# Designing an antibody Fv against a COX assembly mitochondrial protein

The target is a COX assembly mitochondrial protein from Protostomia.

Target sequence: MTESANTSKYADTTKGPLGLGDPNDTSLRKVELNVKIPQKMRDKARTEKCVELVKAFEECVRNNKFLFFMNCRAENKLMQECQGKWWNDEEFRKECTKEYLEERAEYRRTGITVIPNKLHR

Starting Fv, with heavy (HC) and light (LC) chains each numbered sequentially: VH: QVQLVQSGAEVKKPGASVKVSCKASGYDFDISLIHWVRQAPGQGLEWMGRIIVMFDLTKYAPRLQDRVTMTRDTSTSTVYMELSSLRSEDTAVYYCARSTFDEDFDEFVWGQGTTVTVSS VL: DVVMTQSPLSLPVTLGQPASISCKSSQSLLYKDGNSYLNWFQQRPGQSPRRLIYKGSNRDSGVPDRFSGSGSGTDFTLKISRVEAEDVGVYYCMQMFSETHTFGQGTRLEIK

The two are predicted to dock like this:
């Protein structure tokens, strides 16, 4: 490899070992900040922090054939209040950001998307 | 802020199936109810069914329940409507529309429509 | 099977005059919270529908105050106090009381 080839690689430093990006990069793109991390926060709040309230709302919805959104308003309110609490929790956001970056780094190292183990179900 | 973008127009023969996609852009896919509504040429609106995205729970209009299937793919924020055993009477514009669990505060948002033509 | 019946099906109106559209359901849409679960939609030529009114009388965001909904139970009315050219289109009522929603046949509003 010549010096000019090394100069070209400086321009492409985001490619990483498989051309998928640098696994050690911790910077976040606009779509990651505004879409992907918020989605992870909602999923994790629903599946890990607010589990029983989400289950109560789901059971109410399944048991109400008519106007479930009215018949289950109390359950929905309790669920949404819990999700809102975690949405506004700064330490929870940092945790979700860290987990997102770890998953992105693993993808960049292996080319394999992390398969959900159903933690956020 | 929420947008629904539907797949392109389809031409089908009688007896075939069609699968129309509805991709939501934005934050709130999981709290969405996605409705499907169709409109035959020169005719009114017909509600086909809806899917509660968070729970993957569907309900279909009785006239269509034997032929319609609605599914979701949370990884792509997309809902699908599949209509089987197509007839010429199924020629219509197919709309998706989004509401949430609390319709008092949501905008009832409609996709641009997908024209499905069933002809021999 | 809640049947929604609109009248008239065609409504020619002079600009600046009021318009009134009736919607009747085959069963009550009144819930125990005091609300009737009836929506009104407008569809302008060549466009997707938009919601005007929810729960019988509540205007959706961005809907001009010349549109008003009234009624309860089985009988509902959409009124336009002063029809403007942009109001041309088809108006639909839709019940959301039942798990399986249904539309009225539509009322075509035209300027004569």
């Amino acid at each position: 490899m010549t010096e000019s080839a090394n100069t070209s690689k400086y321009a492409d430093t985001t490619k990483g070992p498989l051309g998928l990006g640098d696994p050690n990069d911790t910077s976040l793109r606009k779509v990651e900040l505004n879409v992907k991390i918020p989605q992870k926060m909602r999923d994790k709040a629903r599946t890990e922090k607010c589990v029983e309230l989400v289950k109560a709302f789901e059971e109410c919805v399944r048991n109400n054939k008519f106007l479930f959104f009215m018949n289950c308003r109390a359950e929905n309110k309790l669920m949404q209040e819990c999700q809102g609490k975690w949405w506004n929790d700064e330490e929870f956001r940092k945790e979700c950001t860290k987990e997102y970056l770890e998953e992105r780094a693993e993808y960049r190292r292996t080319g394999i998307t992390v398969i959900p183990n159903k933690l956020h179900r | 802020q929420v947008q629904l973008v539907q797949s392109g127009a389809e031409v089908k023969k009688p007896g075939a199936s069609v699968k129309v996609s509805c991709k939501a852009s934005g934050y709130d896919f999981d709290i969405s109810l996605i409705h499907w509504v169709r409109q035959a040429p020169g005719q009114g609106l017909e509600w086909m069914g809806r899917i509660i995205v968070m729970f993957d729970l569907t309900k279909y209009a009785p006239r269509l329940q034997d032929r319609v299937t609605m599914t979701r793919d949370t990884s792509t924020s997309t809902v699908y409507m599949e209509l089987s055993s197509l007839r010429s009477e199924d020629t219509a514009v197919y709309y998706c529309a989004r509401s949430t669990f609390d319709e008092d505060f949501d905008e009832f948002v409609w996709g641009q429509g997908t024209t499905v033509t069933v002809s021999s | 099977d809640v049947v929604m019946t609109q009248s008239p099906l065609s409504l020619p109106v002079t600009l600046g005059q009021p318009a009134s559209i009736s919607c009747k359901s085959s069963q009550s849409l009144l819930y125990k919270d005091g609300n009737s679960y009836l929506n009104w939609f407008q569809q302008r030529p060549g466009q997707s529908p938009r919601r005007l009114i929810y729960k019988g009388s509540n205007r959706d965001s961005g809907v001009p105050d010349r549109f008003s909904g009234s009624g309860s139970g089985t009988d509902f009315t959409l009124k336009i106090s002063r029809v403007e050219a942009e109001d041309v289109g088809v108006y639909y009522c839709m019940q959301m009381f039942s798990e399986t929603h249904t539309f009225g046949q539509g009322t075509r509003l035209e300027i004569k």

All structures and binding outcomes here are computed, and none has been checked by experiment.

## Design 1

What happens on changing HC Phe55 to Asn?

Predicted affinity falls. Phenylalanine rests against target Phe57 and Glu58, whereas asparagine only grazes target Val61. The binder shifts, trading several other contacts. A small polar group is probably a poor substitute for the ring, and the starting Fv remains the incumbent.

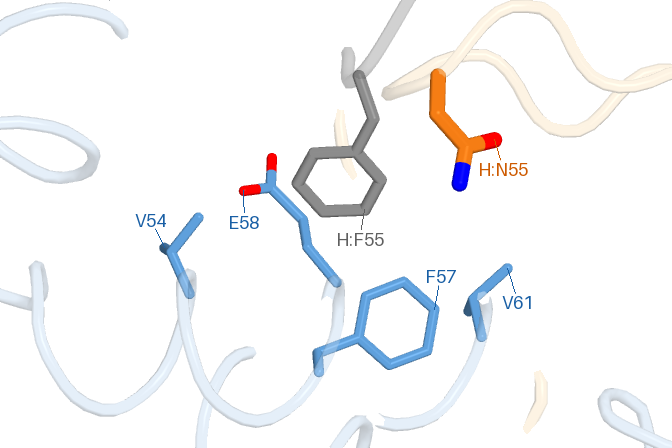
HC Phe55 (gray) to Asn (orange), with target Val54, Phe57, Glu58 and Val61 in blue. Here and below, any dashes link polar atoms that lie close in one sampled model; only those that persist from model to model count as bonds in the text.

## Design 2

How do HC Phe101 to Ile, LC Lys32 to Ile and LC Glu99 to Ser fare together?

They rank far worse. In the incumbent, HC Phe101 meets target Phe57 and Phe68, LC Lys32 brushes target Asn71, and LC Glu99 lies against target Lys65. The variant cannot be placed reliably, so contacts cannot show which mutation is responsible.

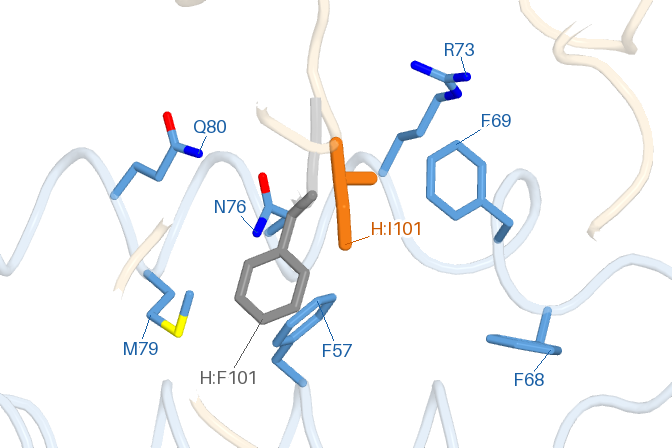
HC Phe101 to Ile, with target residues including Phe57, Phe68 and Asn76.

## Design 3

What about HC Met54 to Tyr, HC Phe101 to Val and LC Glu99 to Gln?

The calculation strongly disfavors this set. It alters the methionine that touches target Arg46 and Met79, the ring beside target Phe57 and Phe68, and the glutamate next to target Lys65. No dependable binding geometry emerges, and the individual effects cannot be separated.

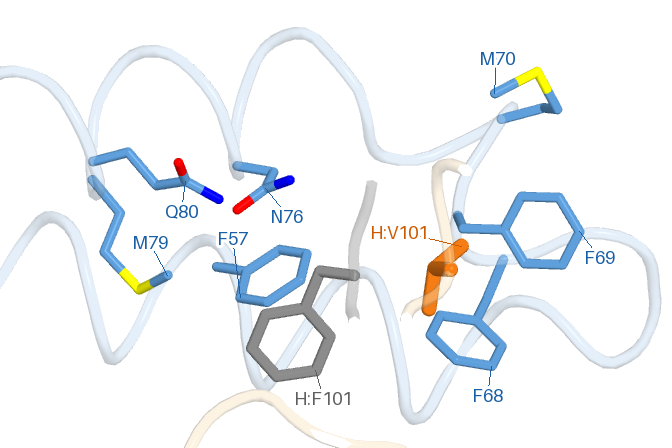
HC Phe101 to Val, overlaid on the earlier pose, with target Phe57, Phe68 and their neighbors.

## Design 4

Does changing HC Glu103 to Leu matter?

Predicted binding is improved, and this becomes the incumbent. Glutamate makes only marginal contact with target Phe69, as leucine does with target Arg73. Elsewhere, LC Lys55 no longer sits close to target Arg73. Less repulsion between these positive charges may contribute to the gain.

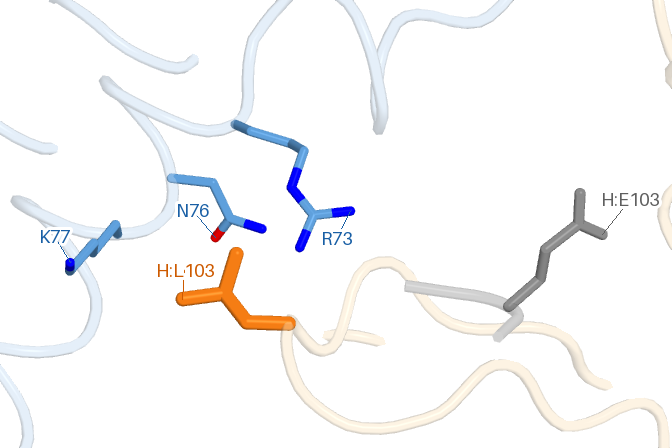
HC Glu103 to Leu, with the old binder overlaid on the new pose beside target Arg73, Asn76 and Lys77.

## Design 5

What follows from changing HC Phe101 to Leu?

Predicted affinity falls sharply. Leucine keeps the contact with target Phe57 and a backbone hydrogen bond to target Asn76, but loses target Phe68. LC Tyr31 also stops packing against target Asn71, as does LC Tyr37 against target Leu67. In this setting, the smaller side chain seems to leave the aromatic patch less well covered.

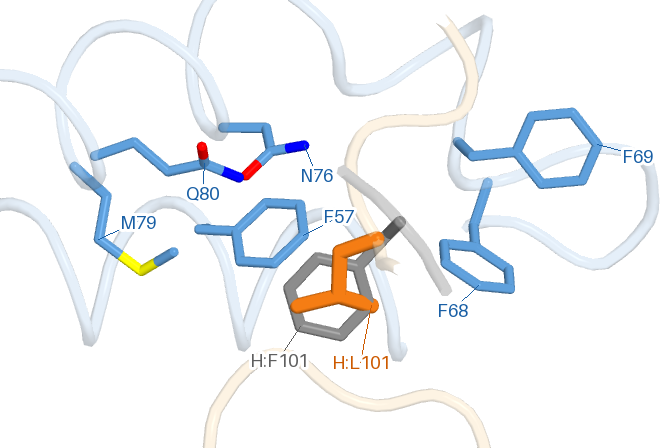
HC Phe101 to Leu, with target residues including Phe57, Phe68 and Asn76.

## Design 6

How does HC Met54 to Ile compare with the incumbent?

It ranks far worse. Both side chains reach target Arg46 and Met79, so the local contacts do not explain the drop. Isoleucine's branching may disturb the wider fit, since packing is lost between LC Tyr31 and target Asn71, and between LC Phe97 and target Leu67.

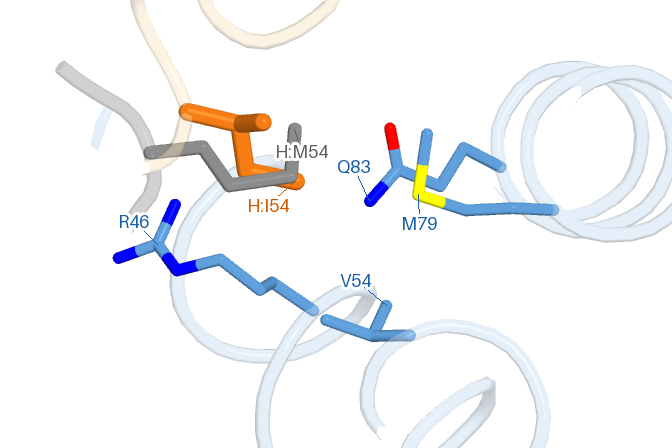
HC Met54 to Ile, with target Arg46, Val54, Met79 and Gln83.

## Design 7

What does HC Met54 to Asp do?

Predicted binding is reduced. Aspartate forms salt bridges with target Arg42 and Arg46 but gives up methionine's contact with target Met79. The binder moves, and LC Tyr31 and LC Tyr37 lose some packing. The new charge pairs apparently do not repay the loss of a flexible, nonpolar side chain.

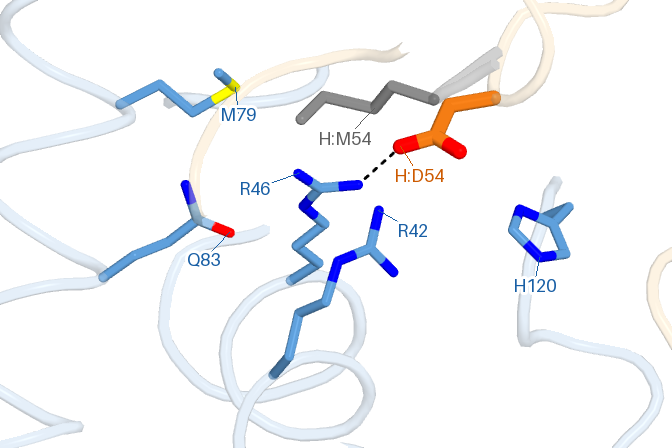
HC Met54 to Asp, with target residues including Arg42, Arg46 and Met79.

## Design 8

Where does HC Phe55 to Arg rank?

It ranks far below the incumbent. The ring that meets target Phe57 and Glu58 is gone, and the resulting complex is too uncertain to interpret. Arginine could in principle pair with the glutamate, but nonpolar packing probably matters more here.

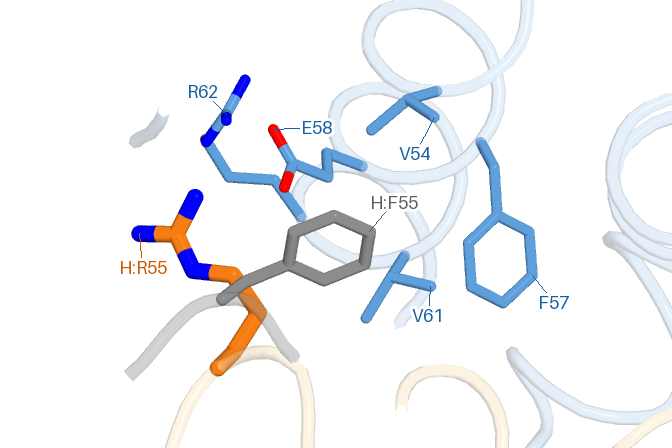
HC Phe55 to Arg, with target Val54, Phe57, Glu58, Val61 and Arg62.

## Design 9

What is the effect of HC Phe55 to Lys?

Predicted binding is greatly reduced. With lysine replacing the ring beside target Phe57 and Glu58, no trustworthy arrangement is found. Taken with asparagine and arginine, this suggests that polar or charged groups suit the site poorly.

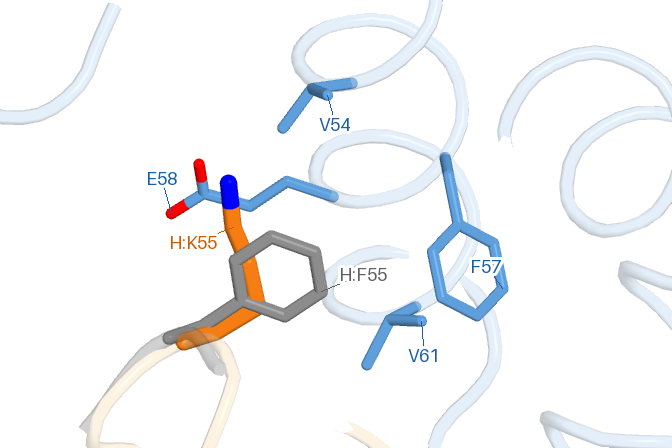
HC Phe55 to Lys, overlaid on the earlier pose, with target Val54, Phe57, Glu58 and Val61.

## Design 10

How does the calculation treat HC Ile52 to Phe?

The mutation is disfavored. Isoleucine contacts target Phe68, and phenylalanine adds target Phe57. The binder repositions, gaining some contacts but losing the packing of HC Leu57 against target Arg62 and of LC Tyr31 against target Leu67 and Asn71. The extra bulk may cost more elsewhere than it gains locally.

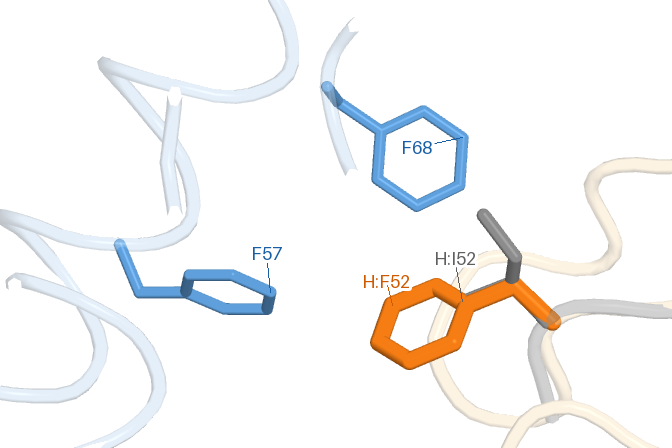
HC Ile52 to Phe, with the old binder overlaid on the new pose beside target Phe57 and Phe68.

## Design 11

What comes of combining HC Ile31 to Glu, HC Asp102 to Asn and LC Thr100 to Met?

Predicted affinity rises, and all three join HC Leu103 in the incumbent. Both HC positions only skim target Gln80, before and after, while neither residue at LC position 100 makes a persistent target contact. These contacts do not explain the gain, and no single mutation can be credited.

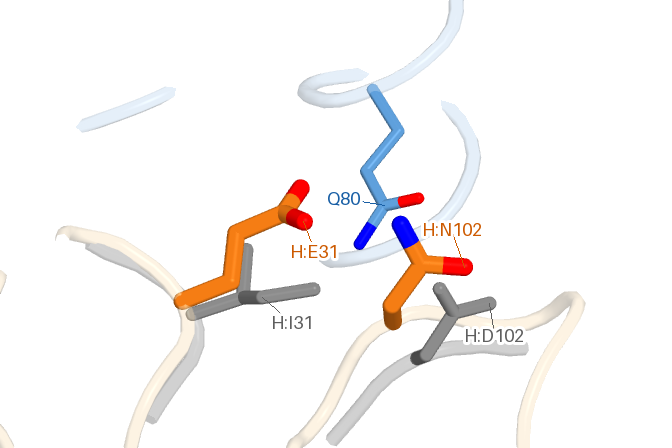
HC Ile31 to Glu and HC Asp102 to Asn, with target Gln80.

## Design 12

What happens with LC Phe97 to Tyr?

Predicted binding is essentially unchanged, so the incumbent keeps phenylalanine. Either ring lies against target Phe66 and Leu67, suggesting that the added hydroxyl is tolerated but contributes little.

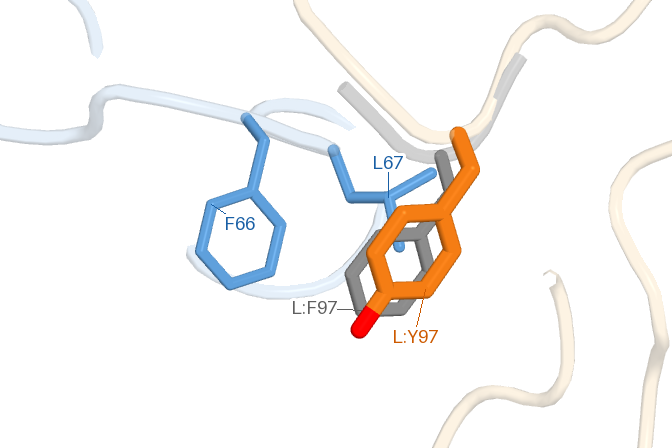
LC Phe97 to Tyr, with target Phe66 and Leu67.

## Design 13

How do HC Met54 to Val, HC Leu103 to Ser and LC Phe97 to Tyr perform together?

The combination is strongly disfavored. Valine loses target Met79 and scarcely reaches Arg46. Serine gives up the contacts that leucine now makes with target Asn76 and Lys77, while tyrosine retains target Phe66 and Leu67. Since tyrosine alone is about neutral, one or both shortened HC side chains are the likely cause.

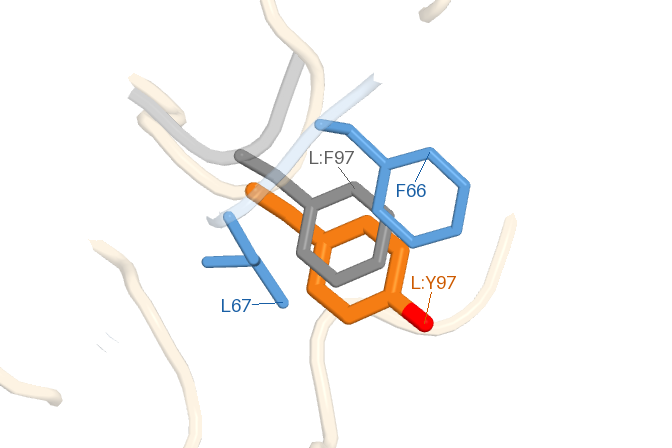
LC Phe97 to Tyr, shown beside target Phe66 and Leu67.

## Design 14

What does HC Phe101 to Leu do in the current incumbent?

It ranks better and is kept. Here phenylalanine touches target Phe57, with backbone hydrogen bonds to target Asn76 and Gln80. Leucine reaches both Phe57 and Phe68 of the target and retains the Asn76 bond.

As the binder resettles, HC Glu31 gains hydrogen bonds to target Gln80 and Gln83, and HC Trp47 meets target Phe66, although HC Leu103 and LC Tyr31 lose some contacts. The same mutation ranks far worse in Design 5, so its effect depends on the mutations from Design 11, which may permit this different fit.

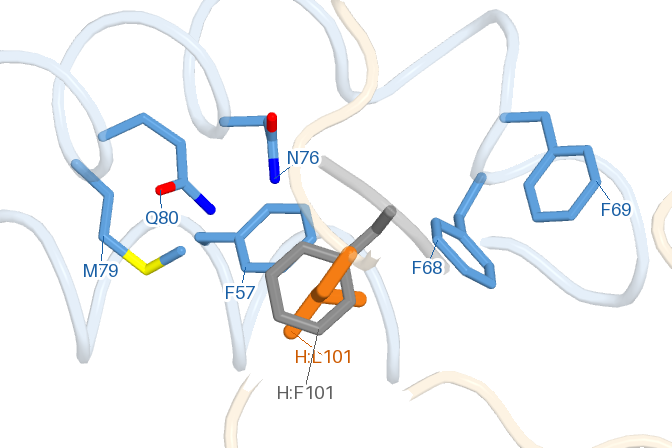
HC Phe101 to Leu, with target residues including Phe57, Phe68, Asn76 and Gln80.

## What this target wants from a binder

Design 14 is the overall best and ranks far better than the start. It carries HC Glu31, Leu101, Asn102 and Leu103, together with LC Met100.

Final sequence: VH: QVQLVQSGAEVKKPGASVKVSCKASGYDFDESLIHWVRQAPGQGLEWMGRIIVMFDLTKYAPRLQDRVTMTRDTSTSTVYMELSSLRSEDTAVYYCARSTLNLDFDEFVWGQGTTVTVSS VL: DVVMTQSPLSLPVTLGQPASISCKSSQSLLYKDGNSYLNWFQQRPGQSPRRLIYKGSNRDSGVPDRFSGSGSGTDFTLKISRVEAEDVGVYYCMQMFSEMHTFGQGTRLEIK

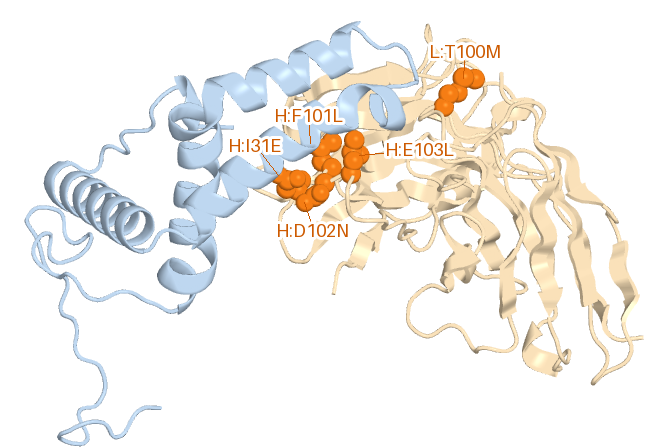
The final complex, with the target pale blue, the binder pale orange and the side chains that differ from the start as orange spheres.

The predictions favor nonpolar coverage of the target's aromatic surface. HC Ile52, Phe55, Leu101 and Leu103 together cover target Phe57, Phe68 and Phe69, while HC Trp47 and LC Met100 meet target Phe66. Among the residues tried, the HC does best with flexible methionine at 54, phenylalanine at 55, isoleucine at 52 and leucine at 103. The choice between leucine and phenylalanine at HC 101 depends on the surrounding sequence, and LC 97, beside target Leu67, accepts phenylalanine or tyrosine.

Polar contacts complete the modelled interface. HC Asp28, Asp30 and Asp104 form salt bridges with target Arg42, Arg46 and Lys77, respectively, though no mutation tests them.

The predictions favor avoiding polar or charged residues at HC 55, branched or acidic ones at HC 54, and added bulk at HC 52, even where a replacement offers a new local contact.